# A helical minibinder on a histidine kinase-like ATPase domain

The surface this binder covers is mostly helical, with loops at its margins and charged side chains scattered among nonpolar ones. It belongs to a histidine kinase-like ATPase domain-containing protein from Actinomadura madurae. Every structure and binding outcome here is a prediction drawn from a model of the interface, not a measurement.

Target sequence: MIETTATDPVPPAHDDARWVVAHEPTLGAVRAAEGLLRAALRGWGIRDFKVIAAAQVAASELAGSAVRDRLDTGRSDDLDITVRLVRKREKCYVRIEVSHTAPGWPDESDWSARFTGLDLTPATFGTRRSDDYEGMWAEIDTTPA

Starting binder, 63 residues: PTKKEIKANLEGIEELSKFIIQLIKILKFAINGELTEEEIEITIPRIKSSISLIKELIKELKQ

The binder meets this surface with two helices. Helix 1 runs from target F49 and K50 toward V57 and L120, while helix 2 runs from target L71 and L27, past E61 and Q56, back to F49. Each mutant is made from the running best, initially the starting binder, and compared with it.

## Along the two helices

The predicted outcome of E39Y is a loss of binding to the target. Binder E39, early in helix 2, rests against target R68, a natural partner for an acidic side chain. Tyrosine removes the charge and adds a bulky ring, but the mutant cannot be placed reliably on the target, so the cause is uncertain. E39 stays.

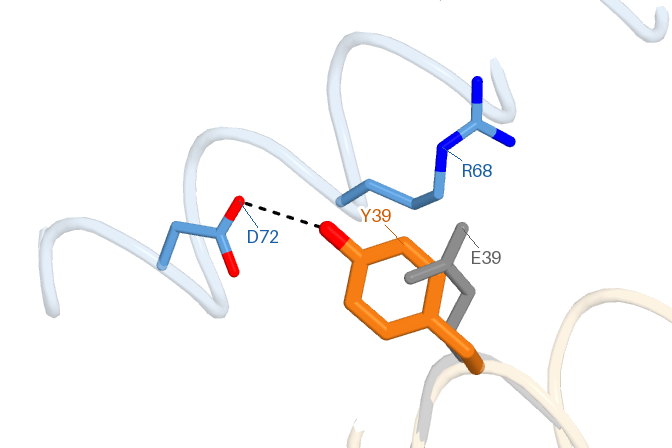
E39Y near target R68 and D72, with the old side chain in gray, the new one in orange and target residues in blue. Dashes in these pictures mark polar contacts in a single prediction; a bond that most other predictions lack is treated as absent in the text.

Against the target, the L53N mutant is predicted to perform far worse than the running best. Binder L53, further along helix 2, lies against target I52 and Q56. No dependable model of the mutant complex emerges, though a short polar amide is plausibly a poor substitute for leucine's nonpolar surface. Leucine is retained.

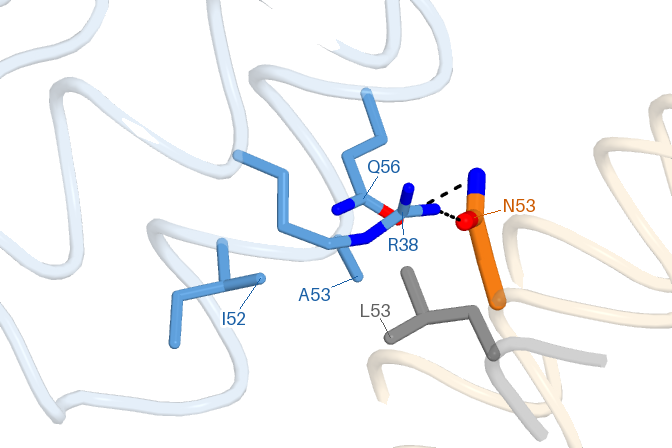
L53N among target R38, I52, A53 and Q56.

With N9S/E15Y, the binder's modelled hold on the target becomes far tighter. Both positions are on helix 1. Serine gives up most of the contact that N9 makes with target F49. Where E15 meets target A54 and T121, tyrosine spreads over A53, A54, V57, L120 and P122 and hydrogen-bonds to the L120 backbone. Replacing a charge on this largely nonpolar patch may help, but the pair shares the credit. This mutant becomes the running best.

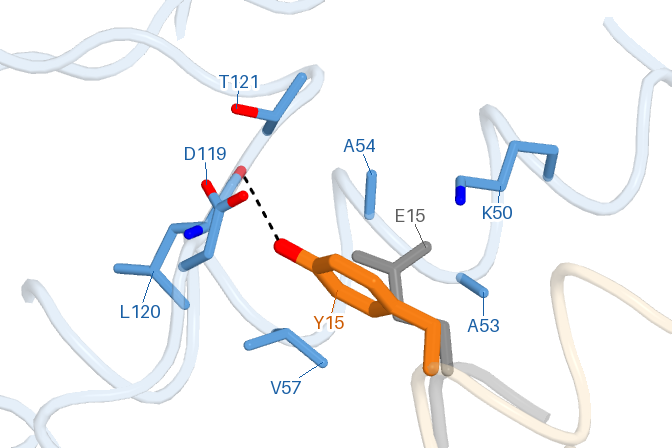
E15Y beside target A53, A54, V57, L120 and T121.

The binder with L53D is a far weaker predicted hit than the running best. In this background, L53 touches target I52, A53 and Q56, whereas the aspartate mutant has no trustworthy bound arrangement. As with asparagine, the likely difficulty is stripping water from a short, strongly polar group beside nonpolar neighbours. The mutation is dropped.

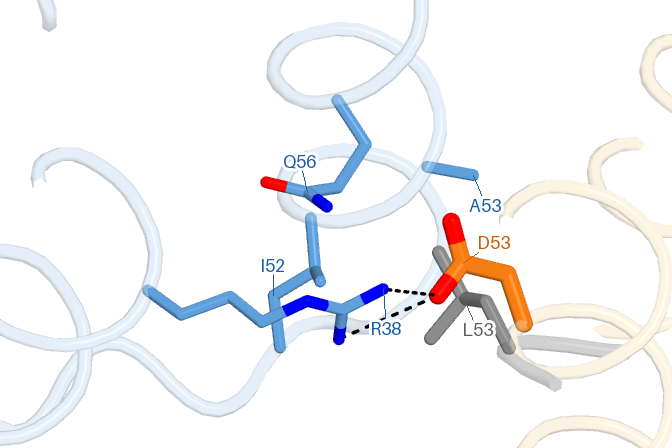
L53D with target R38, I52, A53 and Q56.

The computed outcome of P45W is a large gain in binding. Binder P45, in helix 2, only grazes target L27. Tryptophan covers target L27, V30 and R31 and donates a hydrogen bond to E34, suggesting that its broad ring and polar NH both suit this site. Removing proline may also steady the helix. Elsewhere, binder Y15 shifts from target A53 and V57 toward K50. The running best is now N9S/E15Y/P45W.

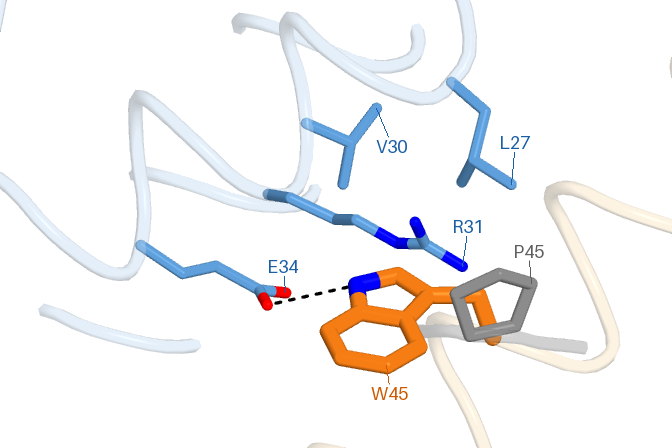
P45W beside target L27, V30, R31 and E34.

## The binding face of helix 2

The L57F/E60F mutant is expected to perform on par with the running best. Binder L57 and E60, late in helix 2, both already lean on target F49. The phenylalanines keep that contact, and F57 also reaches target I52 and A53. The added contact brings no clear benefit, and the pair is not carried forward.

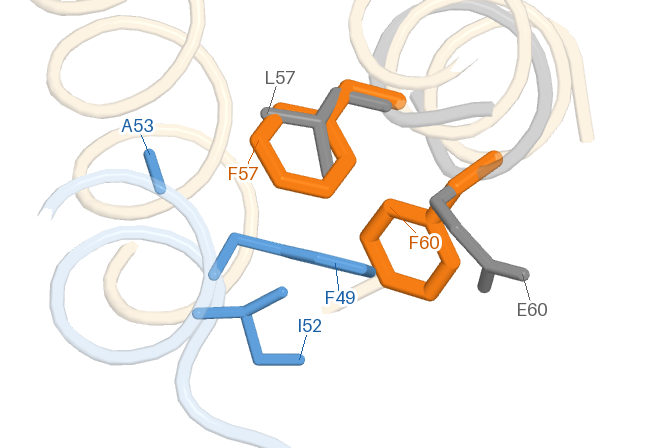
L57F/E60F around target F49, I52 and A53.

With R46N, the predicted hold on the target is far looser. Binder R46, midway along helix 2, hydrogen-bonds to target S60 and forms a salt bridge with E61. The mutant's position on the target is unresolved, but asparagine presumably lacks both the reach and the charge to pair with that glutamate. R46 remains.

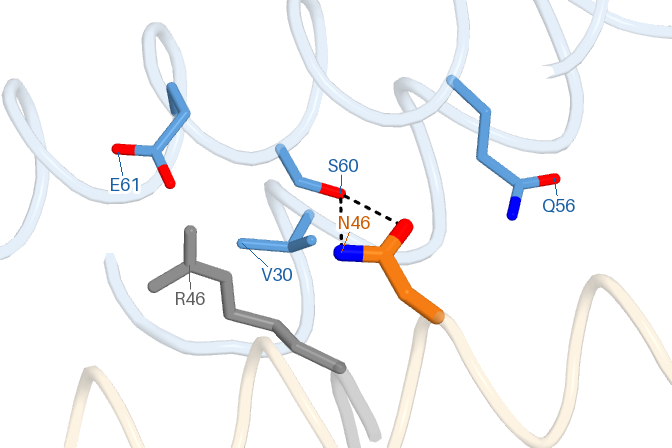
R46N near target V30, Q56, S60 and E61.

The binder with S9N/E56K is a weaker predicted hit than the running best. Asparagine at position 9 regains its contact with target F49. Binder E56 forms a salt bridge with target R38, whereas lysine finds no stable partner. Reversing the charge beside an arginine is a reasonable explanation, although the return to N9 could also contribute. Neither mutation is kept.

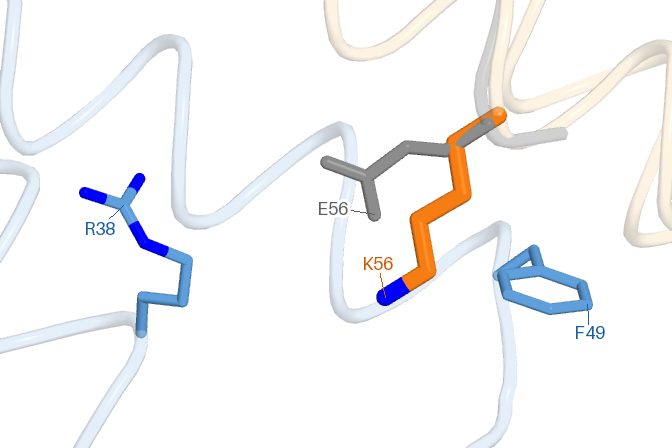
E56K next to target R38 and F49.

The predicted outcome of E39N is no real change in binding. In the running best, E39 forms a salt bridge with target R68 and touches L71, and asparagine keeps only the L71 contact. The charge therefore seems dispensable, which suggests that the earlier loss with tyrosine owes more to bulk or shape. The running best is unchanged.

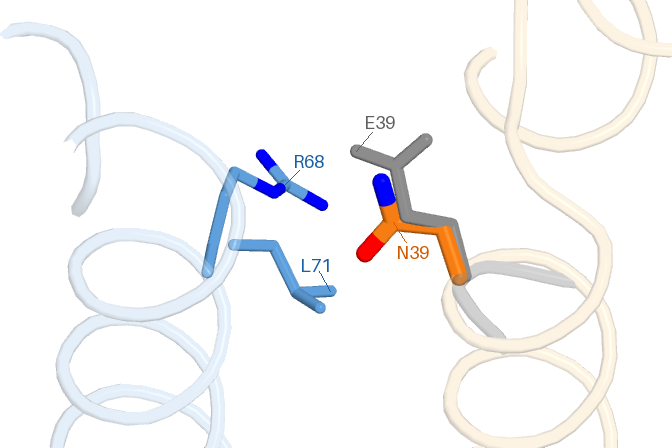
E39N alongside target R68 and L71.

Against the target, the W45K mutant is computed to perform far worse than the running best. The ring's contacts with target L27, V30 and R31 disappear, along with the hydrogen bond to E34, and lysine puts a positive charge close to target R31. Lost packing and repulsion probably both contribute. W45 stays.

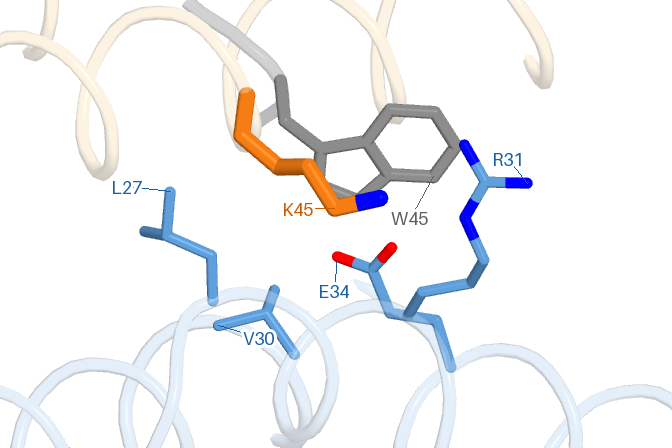
W45K among target L27, V30, R31 and E34.

With S9G/L53H, the modelled hold is neither tighter nor looser. Glycine, like serine, hardly reaches target F49. Histidine preserves leucine's contacts with target I52 and Q56, adds A53 and hydrogen-bonds to Q56. Binder position 53 thus appears to accept some polarity, perhaps because a ring offers a packing surface that asparagine and aspartate lack. The pair is not adopted.

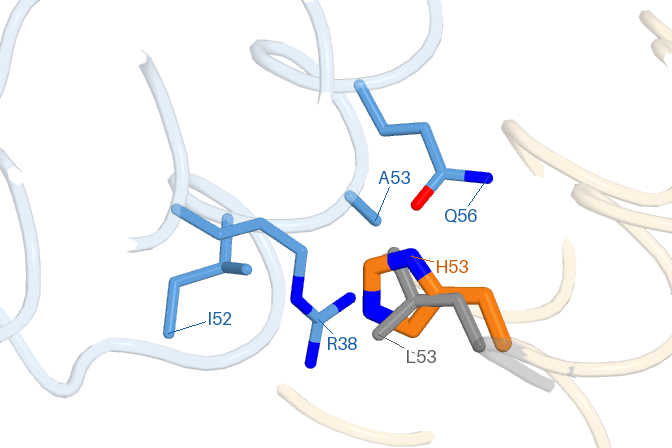
L53H facing target R38, I52, A53 and Q56.

The binder with L53V is predicted to be a hit comparable to the running best. The shorter valine still meets target Q56 but no longer reaches I52, while binder L16 gains contact with target Q56. Small size alone therefore seems not to explain the asparagine and aspartate results, and their strong polarity is the likelier cause. L53 is retained.

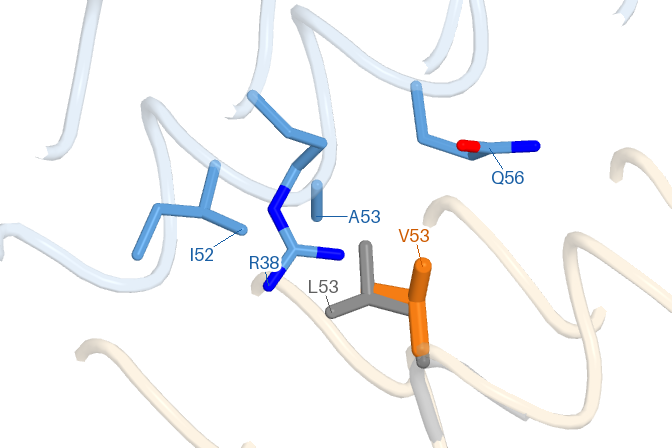
L53V beside target R38, I52, A53 and Q56.

## Helix 1 and the surface around target A53

The computed outcome of Y15T is no real change in binding. Tyrosine's contacts with target K50, A54, T121 and P122 give way to a hydrogen bond from threonine to the backbone of target D119. Binder E11 also gains a salt bridge with target K50. Either these interactions compensate or the ring matters less than its footprint suggests. Y15 remains in the running best.

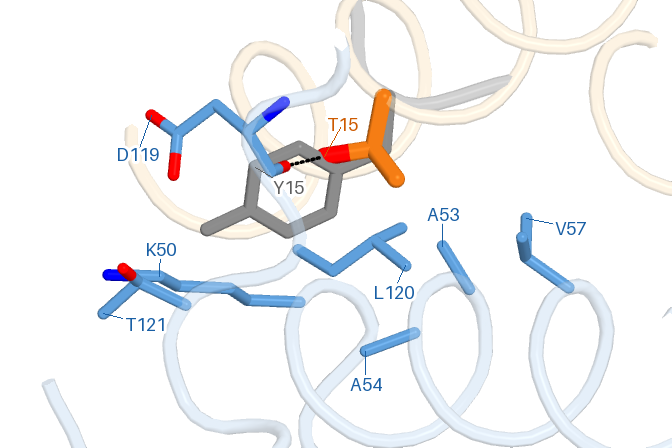
Y15T near target K50, A54, D119 and T121.

The K4Y/G12F mutant is predicted to perform far worse than the running best. Binder K4 only brushes target P144 and A145, and G12 sits just off target F49, K50 and A53. The mutant yields no reliable complex. Phenylalanine may be too large for the gap over that target helix, but its effect cannot be separated from that of K4Y. Both are discarded.

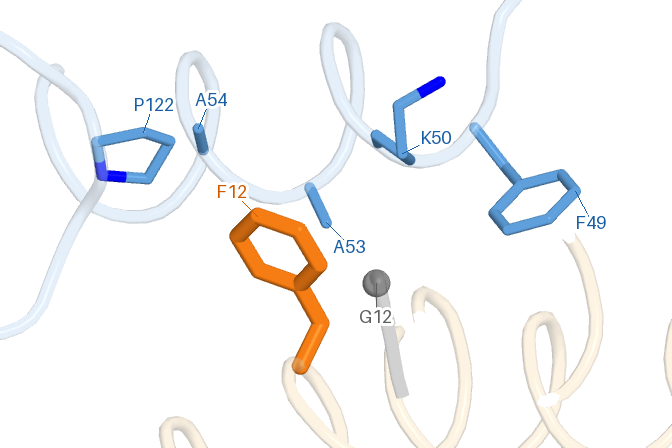
G12F opposite target F49, K50, A53, A54 and P122.

With L16Y, the expected hold on the target is far looser. Binder L16 sits against target A53, whose small side chain allows a close approach. The mutant cannot be positioned with any certainty, so crowding by the longer, rigid tyrosine is only an inference. Leucine stays.

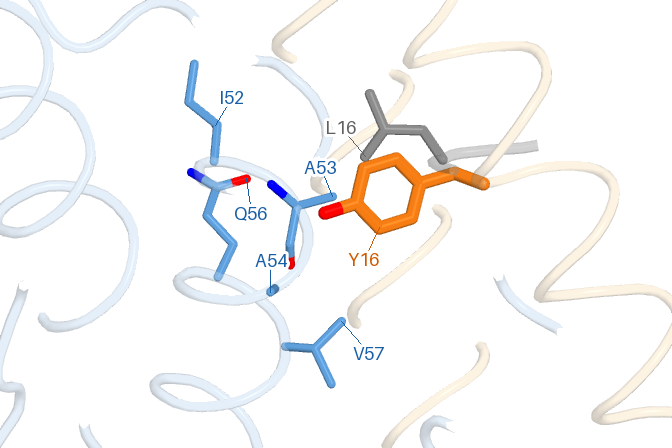
L16Y among target I52, A53, A54, Q56 and V57.

The binder with Y15I/R46K is a stronger predicted hit than the running best. Of tyrosine's contacts, isoleucine keeps only target A54. On helix 2, lysine preserves the salt bridge to target E61 and touches S60 without arginine's hydrogen bond. Binder E11 gains a salt bridge with target K50, and binder E39 and W45 settle against target R68 and E34, respectively. These mixed changes do not clearly explain the gain or assign it to either mutation. Both enter the running best.

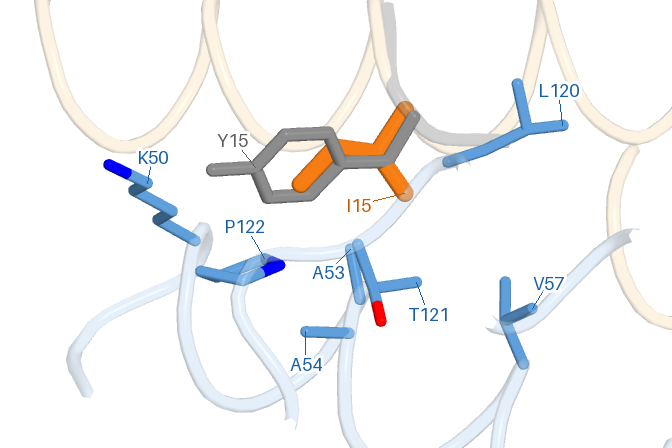
Y15I beside target K50, A54, T121 and P122.

## The target helix from S60 to L71

The predicted outcome of E38K is no real change in binding. Binder E38, near the start of helix 2, forms a salt bridge with target R70, while lysine rests on target L71 instead. The contacts of E38 vary between models, suggesting an adaptable edge position that can absorb a charge reversal. E38 is kept.

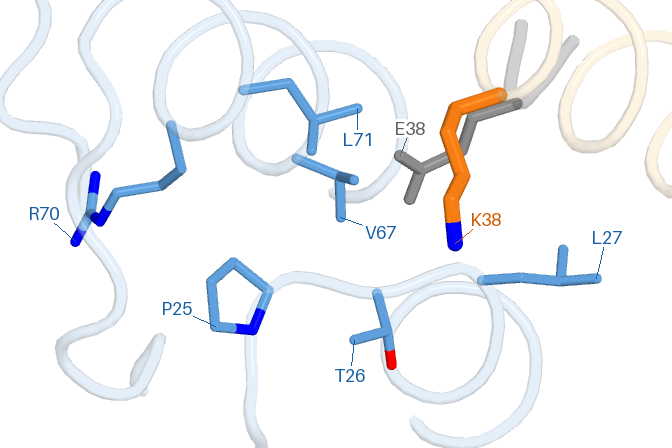
E38K near target L27, V67, R70 and L71.

Against the target, the F19H mutant is computed to perform on par with the running best. Binder F19, on helix 1, nestles among target V57, S60, E61, G117 and L120. Histidine keeps the V57 contact and hydrogen-bonds to target E61 and the T116 backbone, apparently offsetting the lost packing. The running best retains F19.

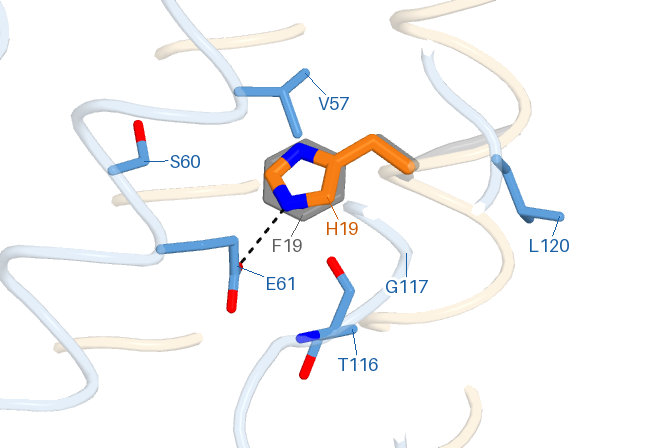
F19H among target V57, S60, E61, T116, G117 and L120.

With K46L, the modelled hold on the target is far looser. Binder K46 touches target S60 and pairs with E61, while the leucine mutant has no credible placement. Leucine would leave that glutamate without its charged partner. Together with R46N, this points to a need for a long, positive side chain, and K46 stays.

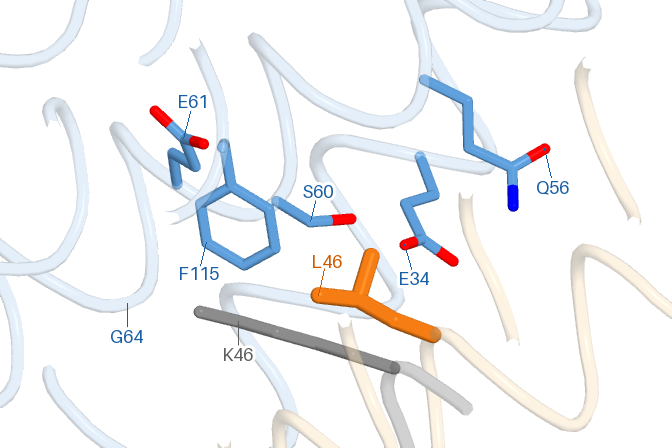
K46L near target Q56, S60, E61 and G64.

## The interface as a whole

The best design overall carries N9S/E15I/P45W/R46K relative to the starting binder. It is predicted to bind far better than the start, and its interface is modelled with confidence.

Final sequence: PTKKEIKASLEGIEILSKFIIQLIKILKFAINGELTEEEIEITIWKIKSSISLIKELIKELKQ

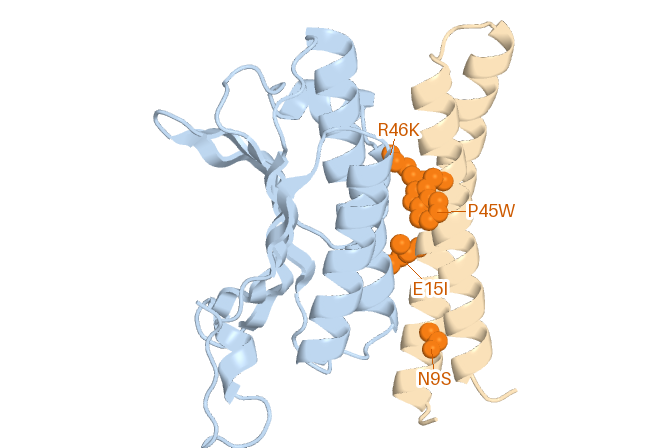
The whole final complex, with the target in pale blue, the binder in pale orange and side chains that differ from the start as orange spheres.

On binder helix 2, the predictions favor tryptophan at position 45, covering target L27, V30 and R31 beside E34, and lysine or arginine at 46, paired with target E61. Binder position 53 suits a side chain that can pack against target Q56, whether leucine, valine or histidine. Glutamate at 56, opposite target R38, seems worth keeping, though the evidence comes from a double mutant.

On binder helix 1, they favor leucine at 16 against target A53 and accept either phenylalanine or histidine at 19. Position 15 accommodates uncharged residues of quite different shapes, with isoleucine in the best design.

The predictions disfavor lysine or proline at binder position 45, asparagine or leucine at 46, short and strongly polar residues at 53, tyrosine at 16 or 39, and the K4Y/G12F pair. Extra aromatic surface at 57 and 60 adds little, and the salt bridges at 38 and 39 each appear expendable. Predicted binding to this target depends most clearly on the fit and chemistry of binder positions 16, 45, 46 and 53.